# Tuning a minibinder against a histidine kinase

The target, a histidine kinase sequence from Enterobacteriaceae: MSVRVADEVFILPLNAVMESLQPREADLHPLAGGERVLEVRGEYLPIVELWKVFNVAGAKTEATQGIVVILQSGGRRYALLVDQLIGSTPGCG

The starting binder, a 68-residue miniprotein: MARRRFRLTSRTKATLRKLLEKPPYAPVLYIIVEMLLERAREQGNEEAIRELEEIKRELERRYGRILQ

A model of the two together, with the target as the first chain:
């Protein structure tokens, strides 16, 4: 699965990808310390903002304007925020 | 936005190191480091490869049981 963060394209391992969605403001919950979690079907997932990790300019910093890819690894789930998914791949998923 | 070279900046390295100190983030950090390694290898950026592999080895050293 290819994703865009600002002007860079990265490949996520498909075996870790559960689903993707556009987050809604109602599903974003602030925590103490200023971090946020994403509520998905009654579960609260930590949000990892790639633009923040990579310290890049030009990315979409508002979560509701981007796409969240739900990852599962090490028995945990994470909400990875990217700008967009690249390419429509039939049968993927 | 011409072809920008993949660069592992000091700020990115600092952010990766901060996440390394947080055990719950180890699995997602491992995925992120692998994503960055793929970009660095594609561009032949030997310095970035070396630095990212160091972080990857530290992840395995600290959290090997969690990572699989």
């Amino acid at each position: 699965m290819s994703v865009r963060v600002a002007d860079e394209v990265f490949i996520l391992p498909l075996n870790a990808v559960m689903e993707s969605l556009q987050p809604r403001e109602a599903d974003l919950h602030p925590l103490a310390g200023g971090e946020r979690v994403l509520e998905v079907r009654g579960e609260y997932l930590p949000i990892v903002e790639l633009w923040k990790v990579f310290n890049v300019a030009g990315a979409k910093t508002e979560a509701t304007q981007g796409i969240v890819v739900i990852l599962q690894s090490g028995g945990r789930r994470y909400a990875l925020l990217v700008d967009q998914l690249i390419g429509s791949t039939p049968g993927c998923g | 936005m011409a072809r920008r070279r993949f660069r592992l900046t000091s700020r990115t390295k600092a952010t990766l190191r901060k996440l390394l100190e947080k055990p719950p983030y180890a699995p997602v950090l491992y995925i992120i480091v692998e994503m960055l390694l793929e970009r660095a290898r594609e561009q032949g950026n030997e310095e970035a490869i070396r630095e990212l592999e160091e972080i990857k080895r530290e992840l395995e050293r600290r959290y090997g049981r969690i990572l699989q």

The target site combines greasy strand residues (Phe10, Leu12, Val48, Leu71, Tyr78) with helical Val53 and Phe54, bordered by acidic Asp7, Glu8 and Glu35. The binder meets it mainly through helix 2, with help from helix 1 and nearby loops.

Every structure here is computed, and every effect comes from comparing predicted interfaces rather than from measurement. All changes are made to the binder, each time in the best design so far.

## Lysine in place of Arg11, serine in place of Pro24

Does this pair raise binding?

Result: It doesn't; predicted binding is flat. Lys11, in helix 1, rests against target Asn55 as arginine did. Position 24, in helix 2, bonds to target Tyr78 through its backbone, which serine also supplies. The starting design stays.

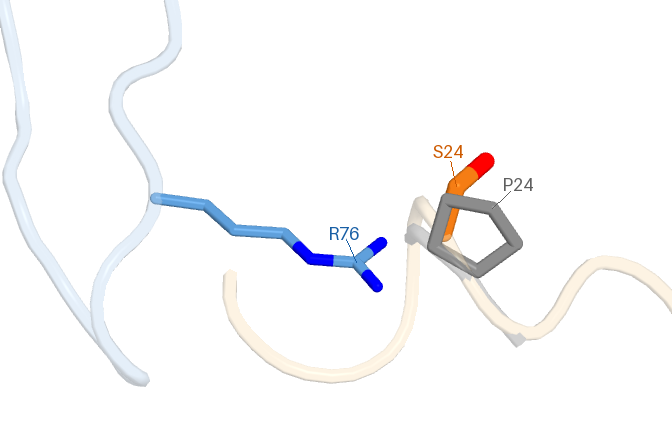
Serine in place of Pro24 near target Arg76, with old side chains gray, new ones orange and target residues blue. Here and below, any dashes link polar atoms that lie close in one sampled model; only those that persist from model to model count as bonds in the text.

## Glutamate in place of Pro24, isoleucine in place of Val28

Is this design worse than the best so far?

Result: No, they are predicted to be comparable. Glu24 keeps the backbone bond, and Ile28, branched and greasy like valine, covers the same target residues, Val48 and Tyr78. Neither is kept.

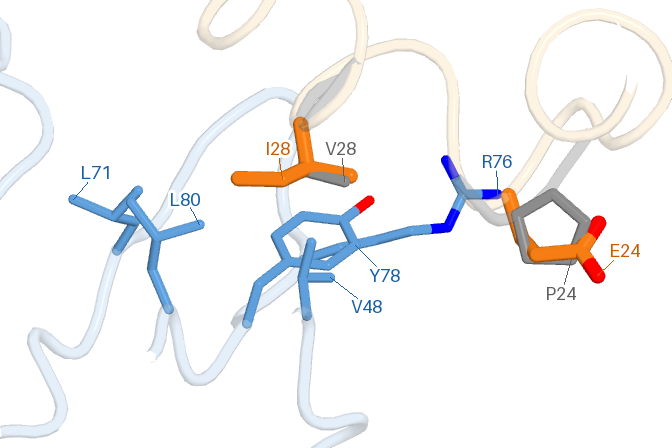
Glu24 and Ile28 with target Val48, Arg76 and Tyr78.

## Leucine in place of Arg4, valine in place of Phe6, asparagine in place of Thr15, methionine in place of Arg39

Gain, loss or neutral?

Result: A predicted loss. Position 4, in the opening loop, gives up its salt bridge to target Asp7. Met39, in helix 2, cannot make arginine's hydrogen bond to the backbone of target Val9. Asn15 adds bonds to the backbone of target Lys52 and Val53, apparently too little compensation.

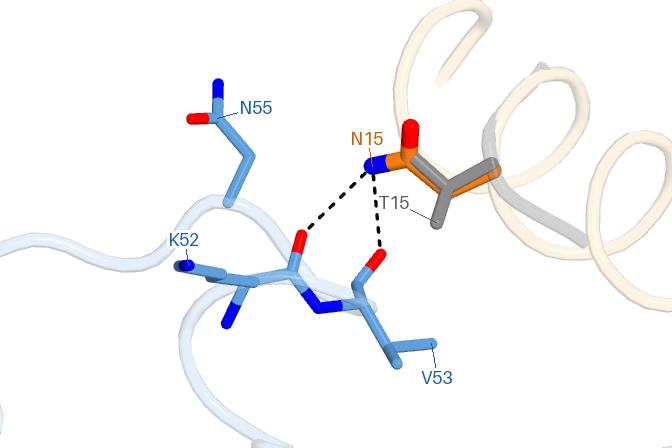
Asn15 beside target Lys52, Val53 and Asn55.

## Glutamate in place of Met1, tryptophan in place of Arg4, valine in place of both Leu16 and Ile31

Do these changes damage binding?

Result: They do; predicted binding suffers badly. The model cannot place this binder reliably, so the cause is unclear. The changes remove both the arginine that paired with target Asp7 and the isoleucine that covered target Pro13 and Leu71.

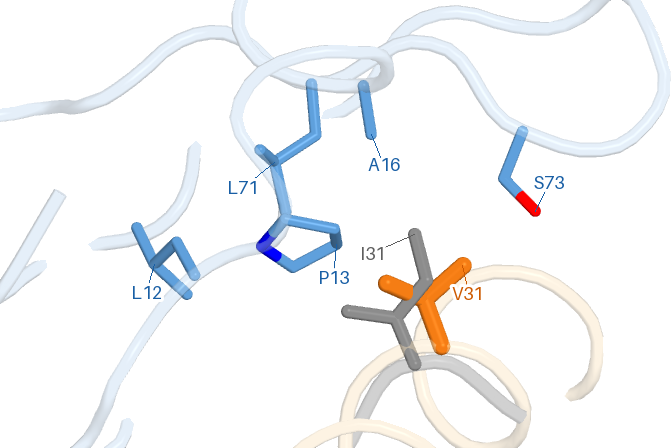
Val31 with target Pro13, Leu71 and their neighbors.

## Asparagine in place of Arg4, methionine in place of Arg11, isoleucine in place of Arg39

Does this trio raise binding?

Result: It doesn't; it lowers predicted binding. Met11 still meets target Asn55, but Asn4 only grazes target Asp7 and Glu8. Ile39 touches target Phe10 without bonding to Val9. Either lost polar link could be responsible.

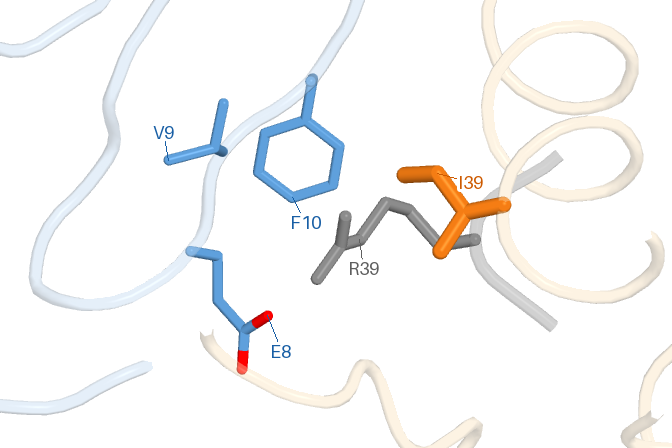
Ile39 beside target Glu8, Val9 and Phe10.

## Isoleucine in place of both Met1 and Leu19, leucine in place of Pro24, glutamine in place of Arg39

Is this one a weaker binder?

Result: No, the predictions are similar. Gln39 keeps the bond to target Val9 and adds one to Glu8, suggesting that a hydrogen bond donor can stand in for arginine. Leu24 picks up target Pro46 and Arg76, with no net benefit. The starting design remains.

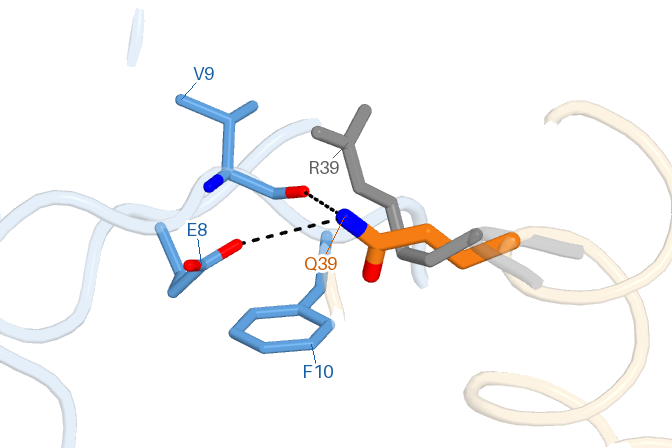
Gln39 with target Glu8, Val9 and Phe10.

## Tryptophan in place of Phe6, valine in place of Thr12, lysine in place of Arg39

Is this a gain, a loss or neutral?

Result: A predicted gain. Phe6 had no steady contact, whereas Trp6 lies against target Glu8, Phe10 and Phe54. Its backbone bonds to Glu8, and its ring NH can account for a bond to the Phe54 backbone. Val12 loses threonine's bond to that backbone but still touches Phe54. Lys39 keeps arginine's contacts and adds a salt bridge to target Glu8. No change can be credited alone, and all three carry forward.

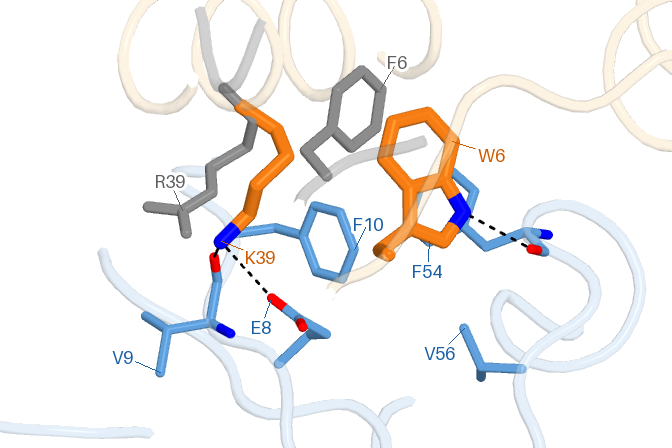
Trp6 and Lys39 around target Glu8, Val9, Phe10 and Phe54.

## Serine in place of Thr15, phenylalanine in place of Leu16

Do these helix 1 changes hurt binding?

Result: They do; predicted binding falls sharply. Ser15, lacking threonine's methyl group, hardly reaches target Val53, while bulky Phe16 now presses against it. Binder Trp6 loses its hydrogen bonds, perhaps because the helix shifts.

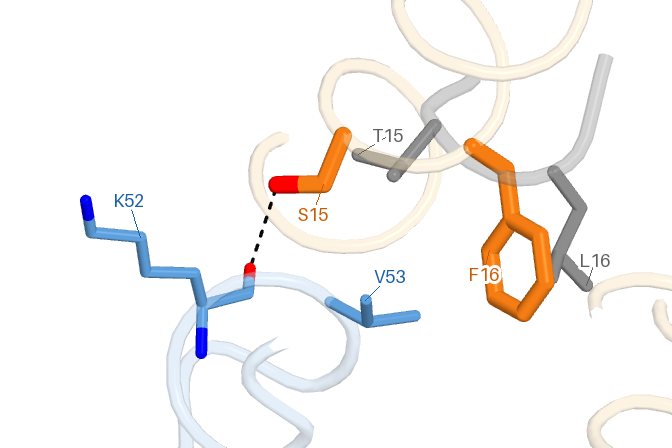
Ser15 and Phe16 near target Lys52 and Val53.

## Serine in place of Pro24, alanine in place of Leu36

Does this pair strengthen binding?

Result: It does, in the prediction. Ser24 retains its backbone bond. Ala36, in helix 2, lets go of target Phe10 but stays on Phe54. Meanwhile binder Leu19, Tyr25 and Met35 gain contacts with target Val53, Glu35 and Leu80, respectively. The small alanine may let the helices settle closer, although its effect is not isolated. Both changes are kept.

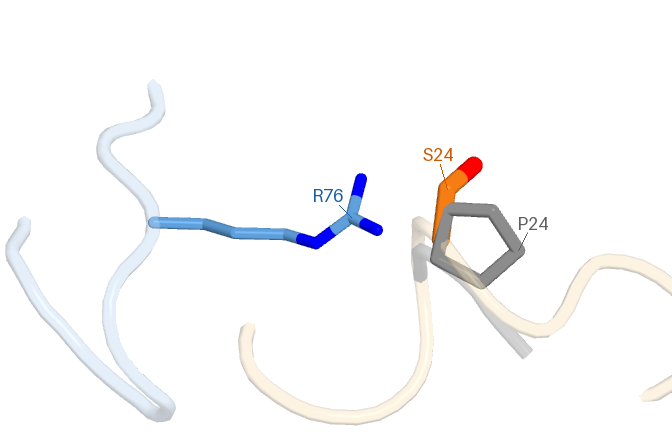
Ser24 beside target Arg76.

## Isoleucine in place of Glu38, aspartate in place of Lys39

Is this design worse than the best so far?

Result: Yes, it is predicted to be far worse. Ile38 touches target Ile11 as glutamate did. Asp39 loses the salt bridge to target Glu8, the bond to Val9 and the contact with Phe10. A short acid near Glu8 is the likelier problem.

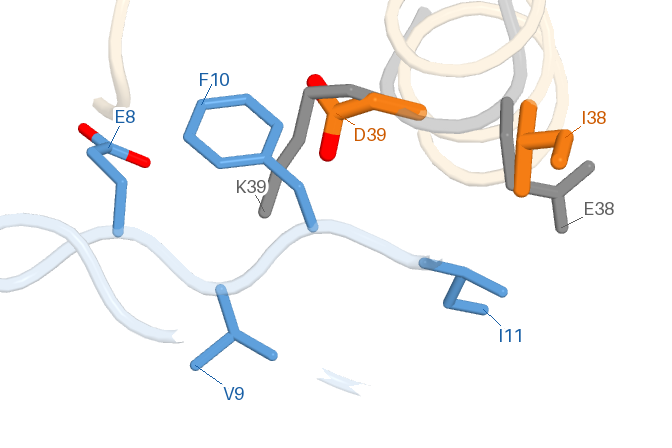
Ile38 and Asp39 along target Glu8, Val9, Phe10 and Ile11.

## Glutamate in place of Ser24, histidine in place of Tyr25, tyrosine in place of Ala36

Gain, loss or neutral?

Result: A large predicted loss. No trustworthy binding arrangement emerges, so there are no new contacts to explain it. Glu24 was tolerated earlier, which casts suspicion on losing Tyr25 from target Glu35, Pro46 and Val48, or on crowding target Phe54 with Tyr36.

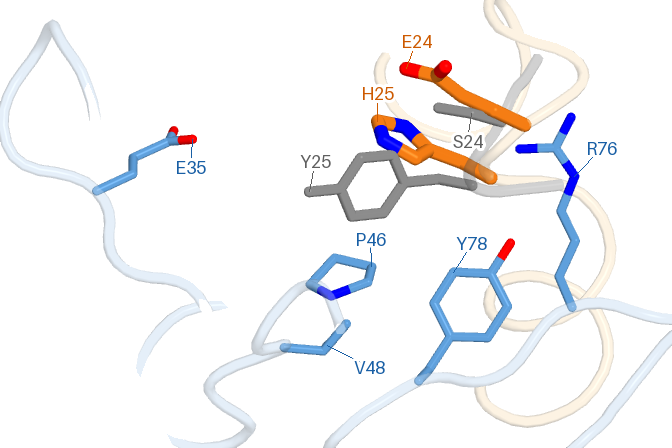
Glu24 and His25 with target Glu35, Pro46, Val48, Arg76 and Tyr78.

## Valine in place of both Leu19 and Ile31, glutamate in place of Val28, leucine in place of Ile32

Do these changes damage binding?

Result: They do, severely, in the model. The shorter Val19 and Val31 no longer reach target Val53 and Leu71, respectively. Glu28 puts a charge against target Val48 and Tyr78, probably a poor match for that greasy surface. Leu32 keeps target Phe54 and adds Val53.

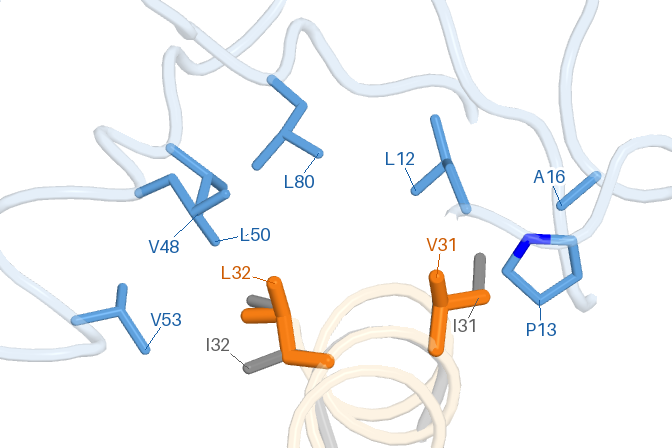
Val31 and Leu32 among target Leu12, Pro13, Leu50 and Val53.

## Tyrosine in place of both Arg11 and Val12, lysine in place of Pro27

Does this set raise binding?

Result: It doesn't; predicted binding drops steeply. Tyr11 stays on target Asn55, and Tyr12 spreads from target Phe54 onto Val53. Lys27 loses proline's contact with target Tyr78. That gap, or the extra bulk in helix 1, may unsettle the fit.

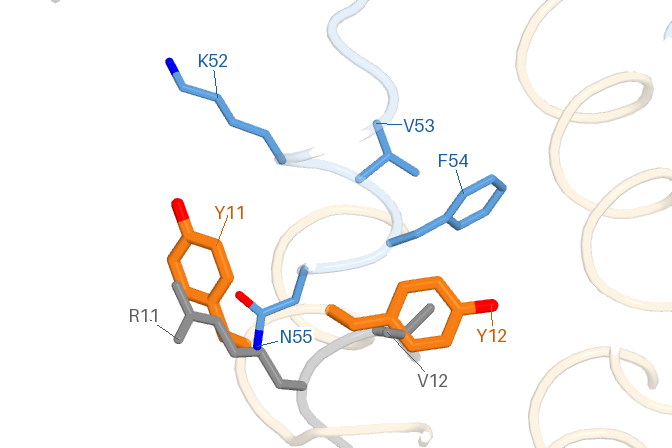
Tyr11 and Tyr12 beside target Val53, Phe54 and Asn55.

## Aspartate in place of Ser24, leucine in place of Val28, tyrosine in place of Ile31, valine in place of Lys39

Is this one a weaker binder?

Result: Yes, much weaker by prediction. Asp24 trades the bond to target Tyr78 for a salt bridge with Arg76. Leu28 and Tyr31 additionally reach target Leu80 and Ala16, respectively, but Val39 abandons target Glu8 and Val9. Broader contact apparently cannot offset the lost bonds, and may itself mean crowding.

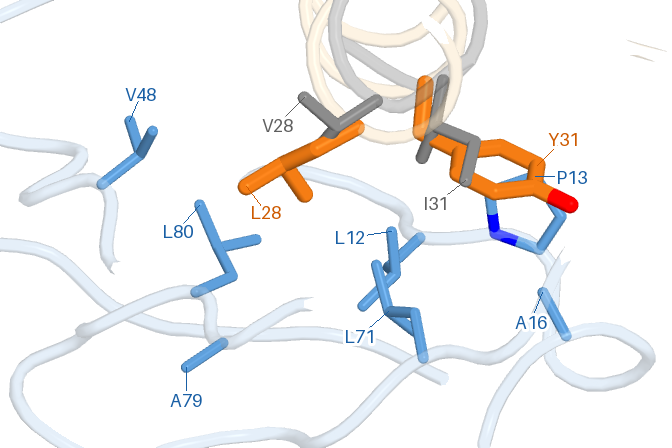
Leu28 and Tyr31 among target Pro13, Ala16, Val48, Leu71 and Leu80.

## Histidine in place of Arg11, tyrosine in place of Pro27

Is this a gain, a loss or neutral?

Result: A heavy predicted loss. His11 still touches target Asn55. Tyr27 exchanges target Gly74 for Gln72, and binder Lys22 and Tyr25 both lose their links to target Glu35. Compact proline probably suits this spot early in helix 2 better.

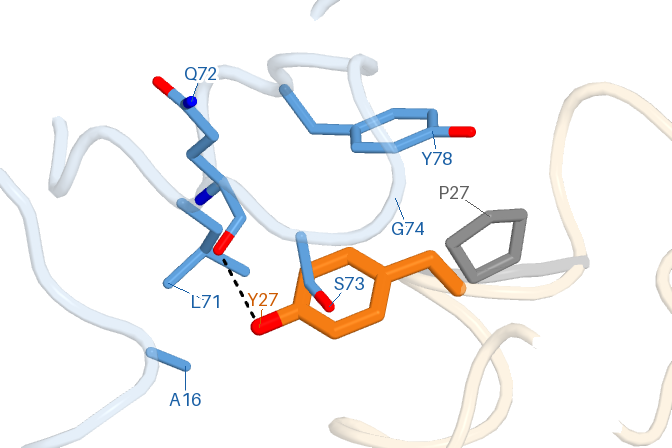
Tyr27 with target Gln72, Ser73, Gly74 and Tyr78.

## Isoleucine in place of Val33, glutamine in place of Glu42, leucine in place of Ile66

Do these changes harm binding?

Result: They don't; predicted binding is stable. Ile33 makes no steady contact, while Gln42 and Leu66 merely brush target Ile11 and Gly74, respectively. These mild, peripheral changes are not kept.

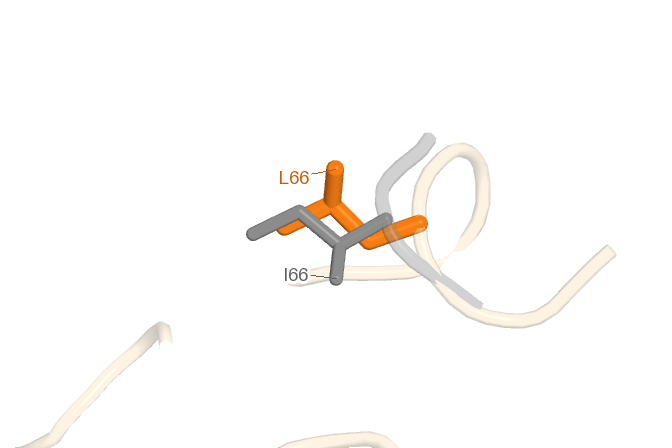
Leucine in place of Ile66, with no target residue near enough to draw.

## Leucine in place of Ile31, serine in place of Ile66

Does this pair raise binding?

Result: It doesn't; the prediction worsens. Leu31 keeps target Leu71 but leaves Pro13 for Ala16 and Ser73, suggesting that branching matters as well as greasiness. Ser66, in helix 3, loses a faint touch on target Gly74 and could also contribute.

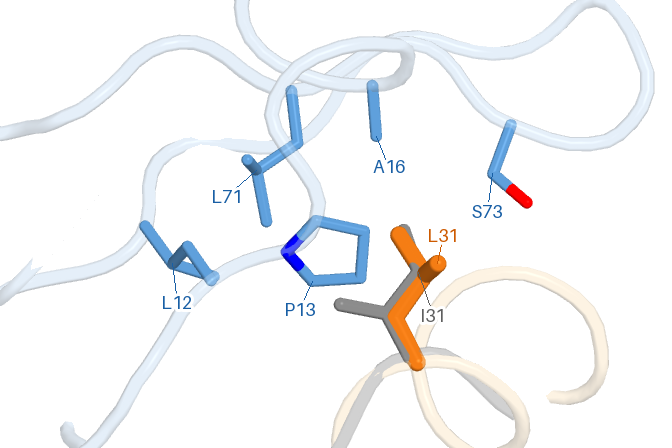
Leu31 with target Pro13, Ala16, Leu71 and Ser73.

## Asparagine in place of Met1, histidine in place of Arg4, leucine in place of Ala40, serine in place of Ala48

Is this design worse than the best so far?

Result: No, it is predicted to be better. Arg4 has no steady partner by now, and His4 restores contact with target Asp7. The other three make no steady contact, and binder Tyr25 loses its bond to target Glu35, so the contacts explain the gain only partly. All four carry forward.

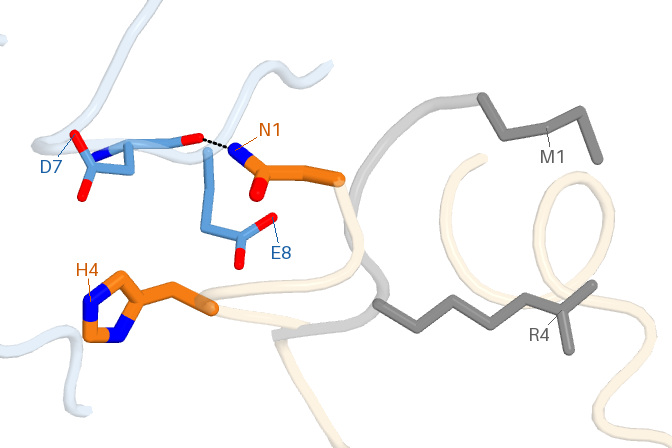
Asn1 and His4 with target Asp7 and Glu8, the old binder laid onto the new pose.

## Lysine in place of Arg11, histidine in place of Glu38

Gain, loss or neutral?

Result: Neutral, by prediction. Lys11 and His38 meet target Asn55 and Ile11, respectively, just as their predecessors did. Neither is kept.

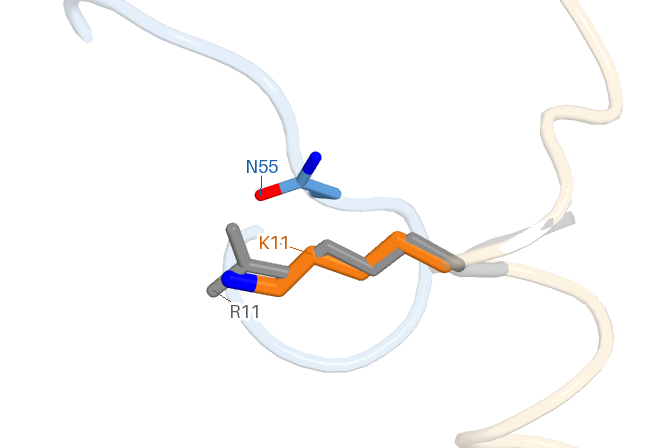
Lys11 beside target Asn55.

## What this target wants

The best design overall: NARHRWRLTSRVKATLRKLLEKPSYAPVLYIIVEMALEKLREQGNEESIRELEEIKRELERRYGRILQ

It carries Asn1, His4, Trp6, Val12, Ser24, Ala36, Lys39, Leu40 and Ser48. Its modelled interface is confident, and its predicted binding is far better than at the start.

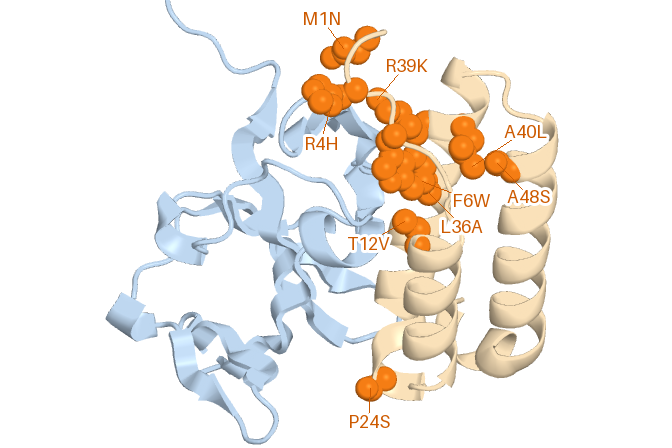
The final complex, target pale blue and binder pale orange, with changed side chains as orange spheres.

The predictions favor a closely fitted hydrophobic face on helix 2: compact Pro27 against target Ser73, Gly74 and Tyr78, valine or isoleucine at 28 over target Val48, and Ile31 on target Pro13 and Leu71. Binder Tyr25, Ile32, Met35 and a small Ala36 complete that face, while Thr15 and Leu19 cover target Val53.

Beside it, they favor Trp6 spanning target Phe10 and Phe54, His4 on target Asp7, and a long hydrogen bond donor at 39, preferably lysine, reaching target Glu8 and the Val9 backbone. Binder positions 11 and 24 tolerate some variety.

Since the changes come in groups, the warnings are inferences. The predictions argue against acidic or greasy residues at 39, a charge at 28, replacing Thr15, Pro27 or Ile31, and large aromatics at 12, 16 or 36.